Nanobody variants against a YecA family protein

Our target was a YecA family protein, with this sequence: MSFAEKLSRLQAFLDADDLHEEALDYVATHGYLTALSICPEQVPEREWIDALFAEPPHYRSDEERQEIETSLEQLKAHITRVLASDEDLELPCDLDLGDEPDDSDLRGWCIGFMEGVFLREEVWFEQAEEEVSELLLPIMVGSGLFDEQPEFDEIARDRHLVDDMVAQIPDLLTNLFLLCQAPEEKPALLKPRTH

The site spanned several helices and their neighbouring loops, an acidic surface where glutamates lay among leucines and phenylalanines.

The binder was a nanobody of 123 residues, which started out as: DVQLVESGGGLVQPGGSLRLSCAASGFSISLYAMGWFRQAPGKEREFIGAISWAGVLTFYAVSEWGRFTISRDNSKNTLYLQMNSLRPEDTAVYYCAAQKRFKGIFEEKYVYWGQGTLVTVSS

Co-folded model of the target and the binder:
């Protein structure tokens, strides 16, 4: 079975109506796995699979469970390989919140990413360098989770700014990966120069 | 028997301060993102703020910016709301709530709710 066929079956499973309401759908799962791939601390597979579903799915068989979990691992490995390469990661959604942001796939992707961040919030917000928090800002804006904060509320009211920020997400993922996965020296390869 | 119990409400003069507590029993708040809401008479319940599992992230409604501070002490299974510079429009019943995933302001995503504590700011 080709990788494309495995992903198509995974998407059908994750987007089915019979999963727990807190389970991540396919687009949110892609964001989630991207955050896990970037995170400097490796989250154990059992932990992040369990968190993805919120409650164990009702699999038709052990064979189905193994297929789905293997496809999740393979998708995560694929994302890691692309982030480690010279290519930009292609998101499974348009880089646009559209006229109904709460219904957009991009918002779902950003929410999924933030779920991955929250599994290790100290790593992302306390242990990581300040630049990591700055690079997270477009994803946090895209998620809408923080729109009641004064700084985020001001940004959310400027749709042109929001659109510009979310359009940067593929580039900032490469920068986040370099910063978070670099060995003990400071990564500076893609930093914009001040002045 | 999952329970959230708010306390610390009461009568306070304008410009005063008040500290609310929310004690949890039957579950560990360390596994939940926590939030504060309020409902003034005749109004819809409104979001005040939220705090992540370890307390690294706090999030506040625009109207409350700078006056309220959310904190948590997971070892005491307790959530707090420090309210300063209180105004008559802060008069409301204050509720704490817990959500399984950190989803910010979405009231329908909070799975456990306290019974509320009344705060009255005299004019």
């Amino acid at each position: 079975m080709s990788f494309a066929e495995k992903l198509s079956r995974l998407q059908a499973f994750l987007d089915a109506d019979d999963l727990h309401e807190e389970a991540l759908d396919y687009v949110a799962t892609h964001g989630y796995l991207t955050a896990l791939s970037i995170c400097p601390e490796q989250v154990p597979e059992r932990e992040w699979i369990d968190a993805l579903f919120a409650e164990p799915p009702h699999y038709r068989s052990d064979e189905e469970r193994q297929e789905i979990e293997t496809s999740l691992e393979q998708l995560k490995a694929h994302i890691t390989r692309v982030l480690a390469s010279d290519e930009d990661l292609e998101l499974p959604c348009d880089l646009d919140l559209g006229d109904e942001p709460d219904d957009s796939d991009l918002r779902g992707w950003c929410i999924g990413f933030m779920e991955g961040v929250f599994l290790r919030e100290e790593v992302w917000f306390e242990q990581a360098e300040e630049e990591v928090s700055e690079l997270l800002l477009p994803i946090m804006v895209g998620s809408g989770l923080f729109d009641e904060q004064p700084e985020f509320d001001e940004i959310a009211r400027d749709r042109h700014l929001v659109d510009d920020m979310v359009a940067q997400i593929p580039d900032l993922l490469t920068n986040l990966f370099l910063l978070c996965q670099a060995p003990e020296e400071k990564p500076a390869l893609l930093k914009p120069r001040t002045h | 028997d999952v329970q959230l119990v708010e306390s610390g409400g009461g009568l306070v003069q304008p410009g005063g301060s008040l500290r609310l507590s929310c004690a949890a029993s039957g579950f560990s708040i360390s596994l939940y993102a926590m939030g504060w809401f309020r409902q003034a008479p005749g109004k819809e319940r409104e979001f005040i703020g939220a705090i992540s599992w370890a307390g690294v992230l706090t999030f506040y409604a625009v109207s409350e910016w700078g006056r309220f501070t959310i904190s948590r002490d997971n070892s005491k299974n307790t959530l707090y709301l420090q309210m300063n510079s209180l105004r008559p429009e802060d008069t409301a019943v204050y509720y704490c709530a817990a959500q399984k995933r950190f989803k910010g302001i979405f009231e329908e995503k909070y799975v456990y709710w306290g019974q509320g504590t009344l705060v009255t700011v005299s004019s």

Every statement about binding comes from a prediction, and structures and outcomes alike were computed, not measured. Residues are numbered sequentially along each chain, not by an antibody scheme. Each trial altered the best design so far, the incumbent, beginning with a design that could not be placed on the target with confidence.

The first trial put arginine in place of Lys100 and glutamate in place of Ile105, both in the binder's CDR3. What the pair did, basically, was boost predicted binding. A defined complex emerged, with Arg100 grazing the target's Ala54 and Glu105 resting against the target's Glu148 despite their like charges. Neither replacement could be credited alone, and both were carried forward.

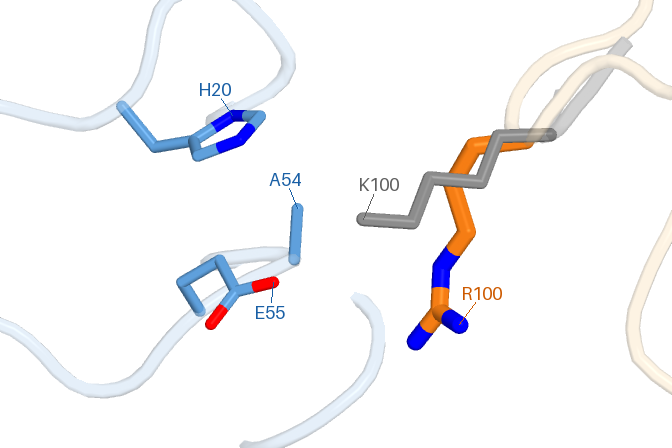
Arginine in place of Lys100, with the old side chain gray, the new one orange, and target residues His20, Ala54 and Glu55 blue. Each close-up shows one of several predicted models, with close polar atoms joined by dashes; only those that persist from model to model count as bonds in the text.

With threonine in place of the binder's own Ala54, in CDR2, predicted binding strength seemed far lower than for the incumbent. Alanine had nestled against the target's Glu121 and made a backbone hydrogen bond to it. The variant had no reliable placement, perhaps because a branched side chain crowded that close approach.

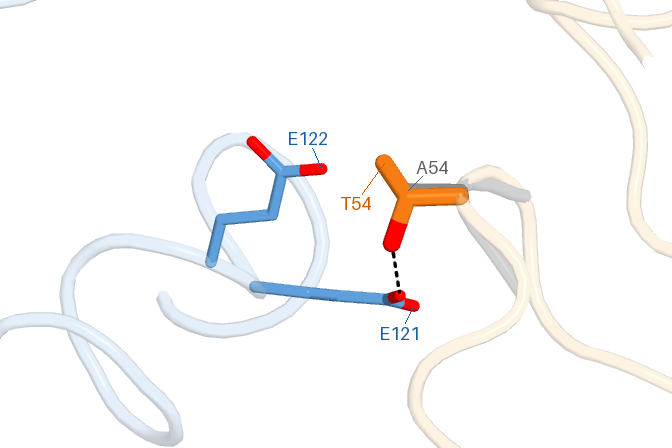
Threonine in place of binder Ala54, with target Glu121 and Glu122.

Grafting glycine onto the incumbent in place of Val56 greatly loosened its modelled grip. Valine had made a backbone hydrogen bond to the target's Glu121 and lain against that residue, Glu122, Phe125 and Glu126. With glycine, no convincing complex formed, probably because the packing surface was gone and the loop more flexible.

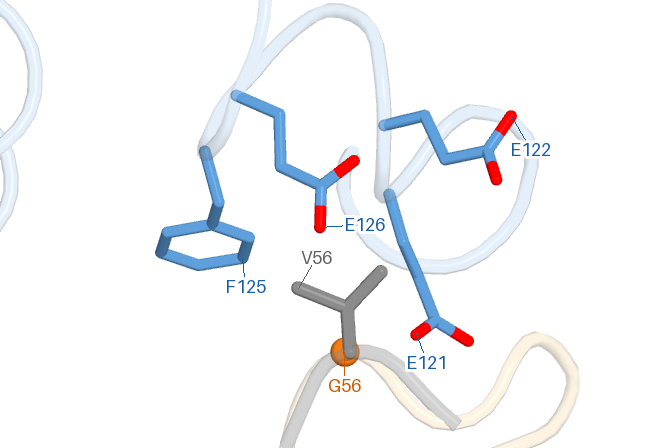
Glycine in place of Val56, overlaid on the earlier design's pose, with target Glu121, Glu122, Phe125 and Glu126.

Introducing glutamate in place of the binder's Arg101 sharply decreased its predicted affinity. This CDR3 arginine had formed a salt bridge with the target's Glu115, hydrogen-bonded to the target backbone at Glu22, Ala51 and Leu52, and leaned on Glu22, Leu24 and Glu115. The variant found no settled position. Glutamate could not donate those bonds and was presumably repelled by Glu115.

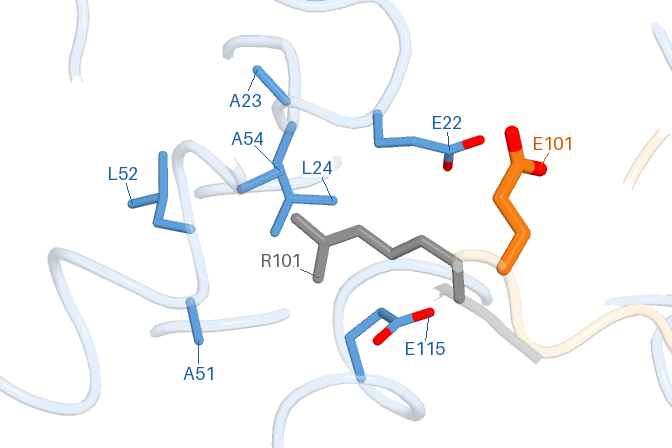
Glutamate in place of Arg101, overlaid on the earlier design's pose, with target residues including Glu22, Ala51, Leu52 and Glu115.

Our calculations indicated that tyrosine in place of the binder's Gly55 strongly disfavored complex formation. Glycine had only brushed the target's Glu121, so lost contact hardly explained why the placement became uncertain. The ring may have lacked room, or CDR2 may have needed a backbone shape that suits glycine.

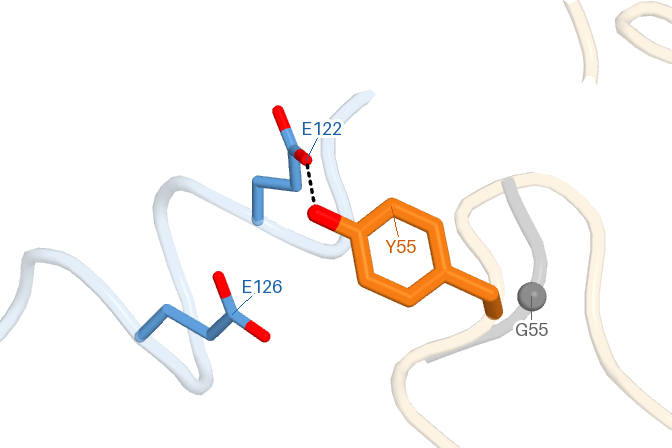
Tyrosine in place of Gly55, with target Glu122 and Glu126.

What asparagine in place of the binder's Ala54 did to predicted binding was weaken it severely. Alanine's snug contact and backbone bond with the target's Glu121 gave way to an ill-defined complex. As with threonine, a larger, polar side chain seemed a poor fit here.

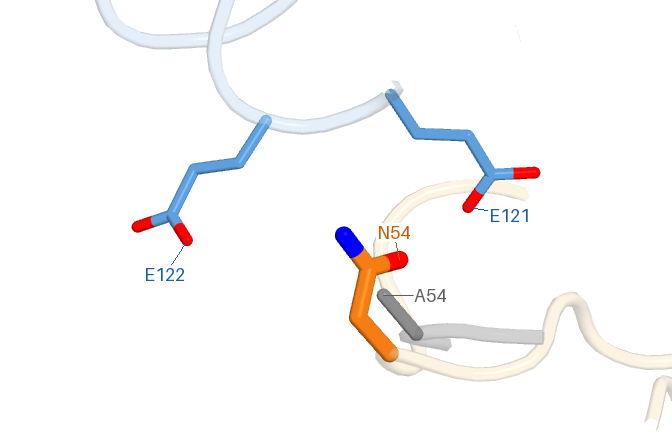
Asparagine in place of binder Ala54, with target Glu121 and Glu122.

What leucine in place of the binder's Arg101 did, basically, was cut expected binding drastically. No dependable arrangement remained. Leucine offered neither the salt bridge to the target's Glu115 nor the hydrogen bonds to its backbone, which suggested that hydrocarbon bulk alone could not stand in for arginine.

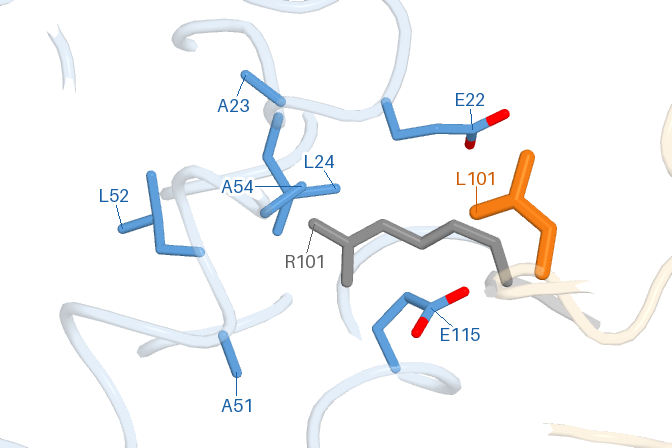
Leucine in place of Arg101, overlaid on the earlier design's pose, with target residues including Glu22, Leu24 and Glu115.

For the variant with histidine in place of Ser52, in CDR2, computed binding strength seemed far below the incumbent's. Serine had hydrogen-bonded to the target's Glu121, whereas the variant could not be positioned reliably. A ring probably could not reproduce the geometry of that small hydroxyl.

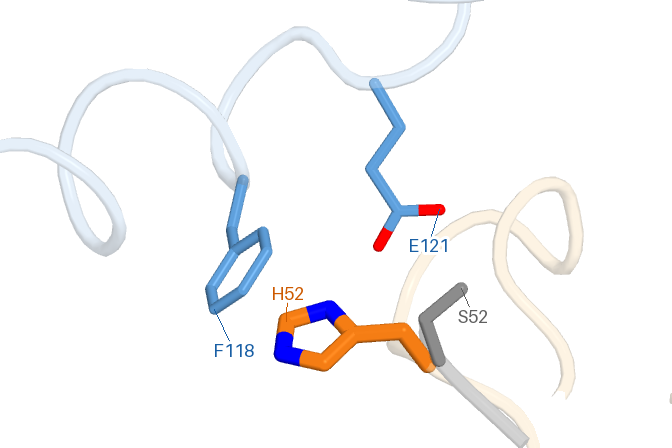
Histidine in place of Ser52, with target Phe118 and Glu121.

Grafting glycine onto the incumbent in place of Phe106 improved its modelled grip. Neither residue at this CDR3 position kept steady contact with the target, but other contacts shifted. The binder's Lys103 gained a salt bridge to target Glu22, its Glu105 a hydrogen bond to target Gln149, and its Val62 a contact with target Pro150, while its Arg101 stopped leaning on Glu22. Glycine may have let the loop settle differently, and it was carried forward.

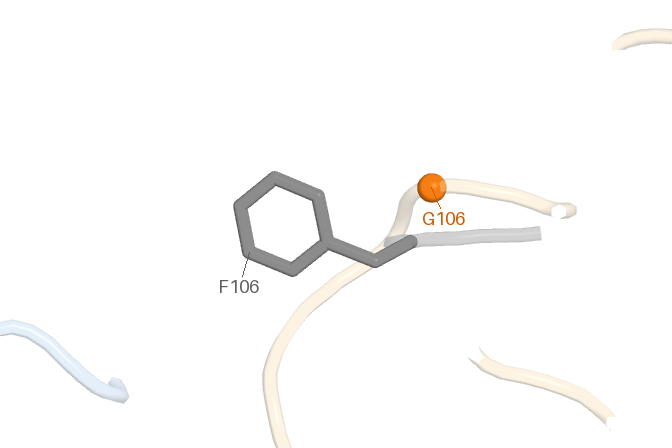
Glycine in place of Phe106, with no target residue close enough to be drawn.

Introducing aspartate in place of the binder's Ala54, together with histidine in place of Lys103, greatly decreased predicted affinity. Alanine had sat against the target's Glu121 and lysine had paired with its Glu22, but now no clear complex appeared. An acid beside Glu121 or a mostly neutral histidine facing Glu22 could each have hurt, and the trial did not separate them.

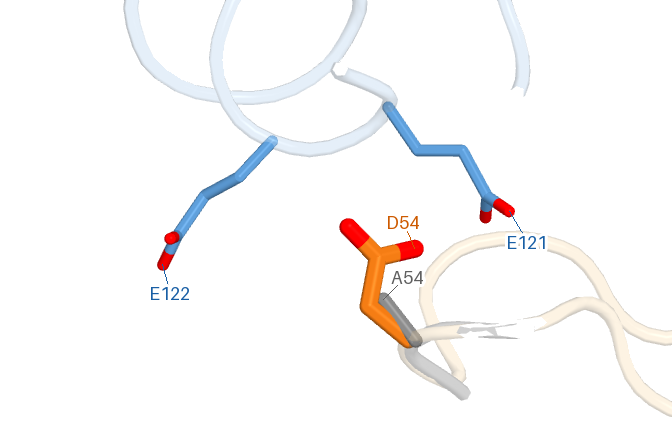
Aspartate in place of binder Ala54, with target Glu121 and Glu122.

Our calculations indicated that tyrosine in place of Ser52, with arginine in place of Val56, heavily disfavored complex formation. Both original CDR2 residues had hydrogen-bonded to the target's Glu121, and valine had also touched the helix around Phe125. The variant had no trustworthy placement. Added bulk may have outweighed any attraction between arginine and the nearby glutamates.

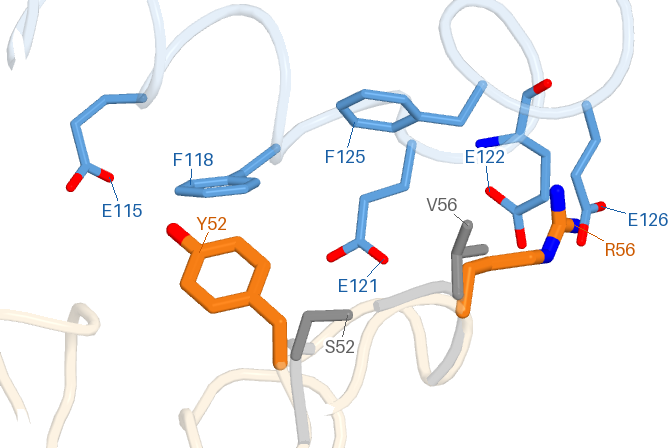
Arginine in place of Val56 and tyrosine in place of Ser52, overlaid on the earlier design's pose, with target residues including Phe118, Glu121 and Phe125.

What aspartate in place of the binder's Ser52 did to computed binding was weaken it greatly. The complex again became uncertain. Aspartate is fairly small, but it exchanged the hydrogen-bond donor facing the target's Glu121 for a negative charge, so chemistry probably mattered here as well as size.

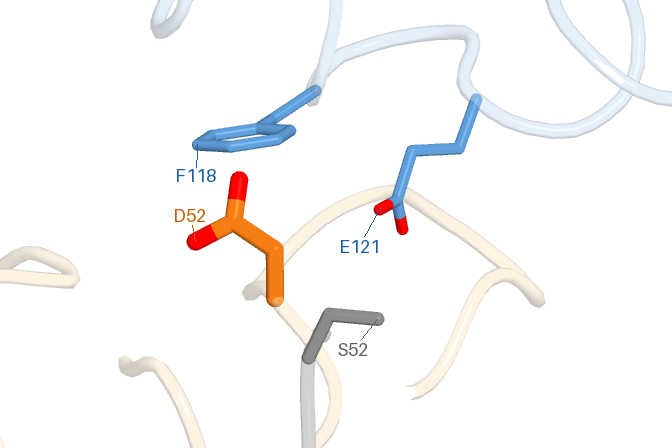
Aspartate in place of Ser52, with target Phe118 and Glu121.

Next came phenylalanine in place of the binder's Arg101 and glutamine in place of Glu105. What they did, basically, was reduce predicted binding by a wide margin. Phenylalanine still touched the target's Glu115, but without arginine's salt bridge or hydrogen bonds. Glutamine kept the backbone bond and packing with target Glu148 but lost the bond to Gln149. In the framework, Tyr60 lost its backbone bond to target Gln149, and Val62 left target Pro150. Any relief of repulsion near Glu148 apparently fell short of these losses.

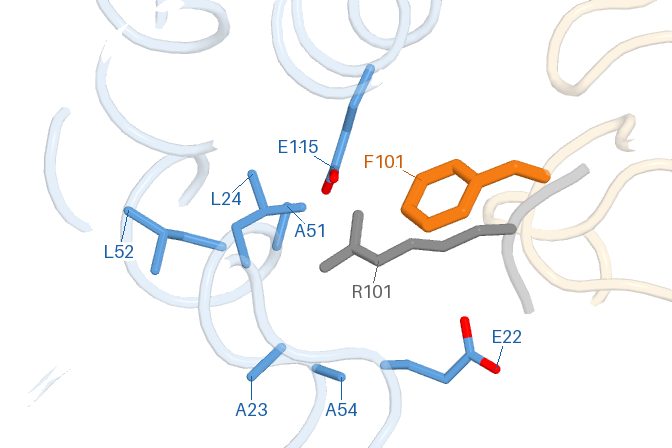
Phenylalanine in place of Arg101, with target residues including Glu22, Leu24 and Glu115.

With tyrosine in place of Arg101 and aspartate in place of Glu105, expected binding strength seemed far lower than for the incumbent. The binder had no convincing position. Tyrosine lacked the charge to pair with target Glu115, and the shorter aspartate may have failed to reach target Gln149, though their shares of the loss were unknown.

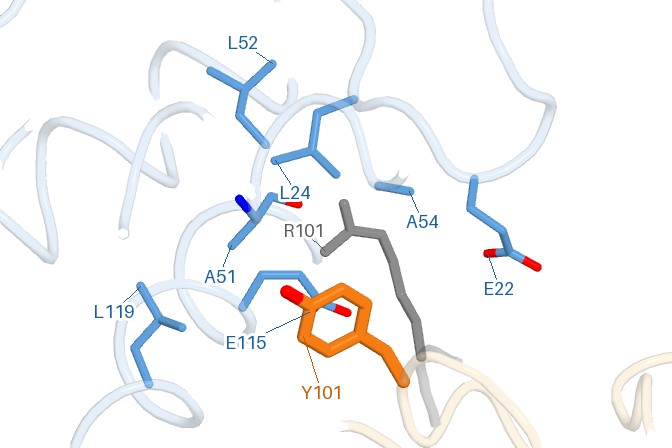
Tyrosine in place of Arg101, overlaid on the earlier design's pose, with target residues including Leu24, Glu115 and Leu119.

Grafting glutamine onto the incumbent in place of Trp53, in CDR2, greatly improved its modelled grip. Tryptophan had rested on the target's Leu119. Glutamine gave up that contact and kept the backbone hydrogen bond to target Glu121, so the contacts did not explain the gain. Possibly a slimmer, polar side chain was easier to accommodate on this acidic surface. The variant became the incumbent.

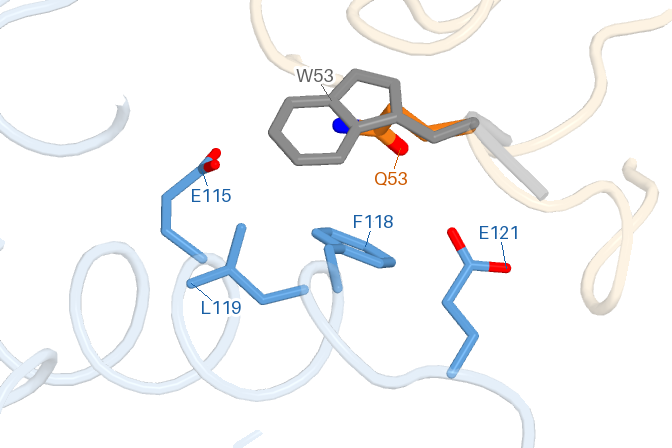
Glutamine in place of Trp53, with target Glu115, Phe118, Leu119 and Glu121.

Introducing lysine in place of the binder's Gln53 and threonine in place of Arg101 decreased its predicted affinity. Lysine kept the backbone bond to target Glu121, but threonine retained only a contact with target Glu115, and the binder's Glu105 lost its backbone bond to target Glu148. New salt bridges linked the binder's Arg100 to target Glu22 and Glu55, and its Lys103 to target Glu115. These may have cushioned the loss, but the incumbent stayed.

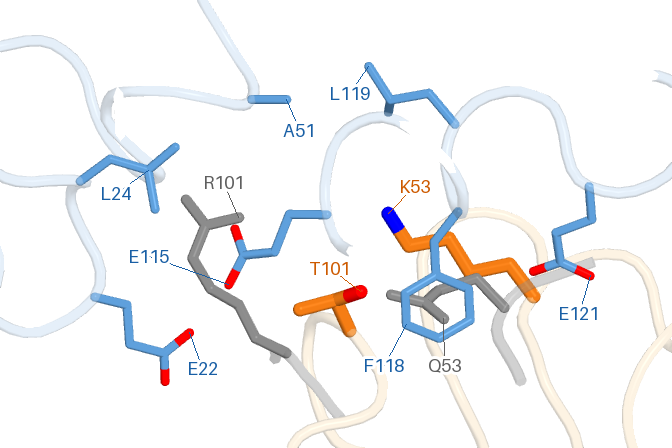
Threonine in place of Arg101 and lysine in place of Gln53, with target residues including Glu22, Glu115 and Glu121.

The best design overall therefore carried glutamine in place of Trp53, arginine in place of Lys100, glutamate in place of Ile105 and glycine in place of Phe106. It ranked far above the start in predicted binding and had a confidently modelled interface. Its sequence was: DVQLVESGGGLVQPGGSLRLSCAASGFSISLYAMGWFRQAPGKEREFIGAISQAGVLTFYAVSEWGRFTISRDNSKNTLYLQMNSLRPEDTAVYYCAAQRRFKGEGEEKYVYWGQGTLVTVSS

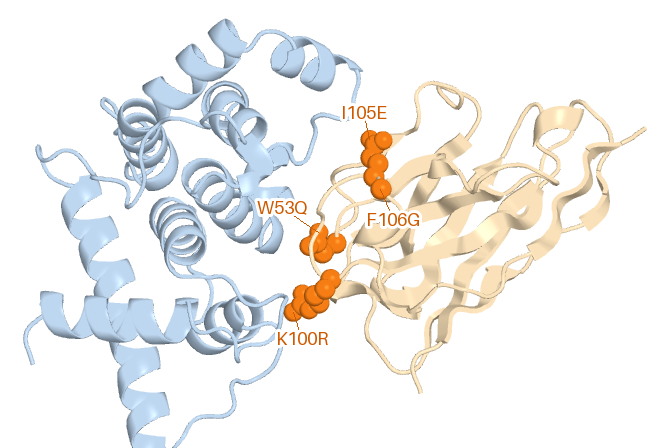
The whole final complex, with the target pale blue, the binder pale orange, and side chains that differ from the start as orange spheres.

So what did this target want from a binder? The predictions favored a compact CDR2 gathered around the target's Glu121, with a small hydroxyl at Ser52, backbone hydrogen bonds from Gln53, Ala54 and Val56, and glycine at position 55. The hydrophobic Val56 and Leu57 covered target Phe125. In CDR3 they favored arginine at 101, which could both pair with target Glu115 and hydrogen-bond to the target backbone, along with glycine over phenylalanine at 106.

Other contacts in the favored design were not tested singly. The binder's Arg100 and Lys103 met target Glu22, its aromatic Phe59 and Phe102 lay on the patch around target Phe146, and its Tyr60, Val62 and Glu105 held the target loop from Glu148 to Pro150. The predictions argued against bulk or negative charge at binder position 52, tryptophan at 53, larger side chains at 54 and 55, and stripping the side chain from 56. Every variant that gave up Arg101 was predicted to bind less well.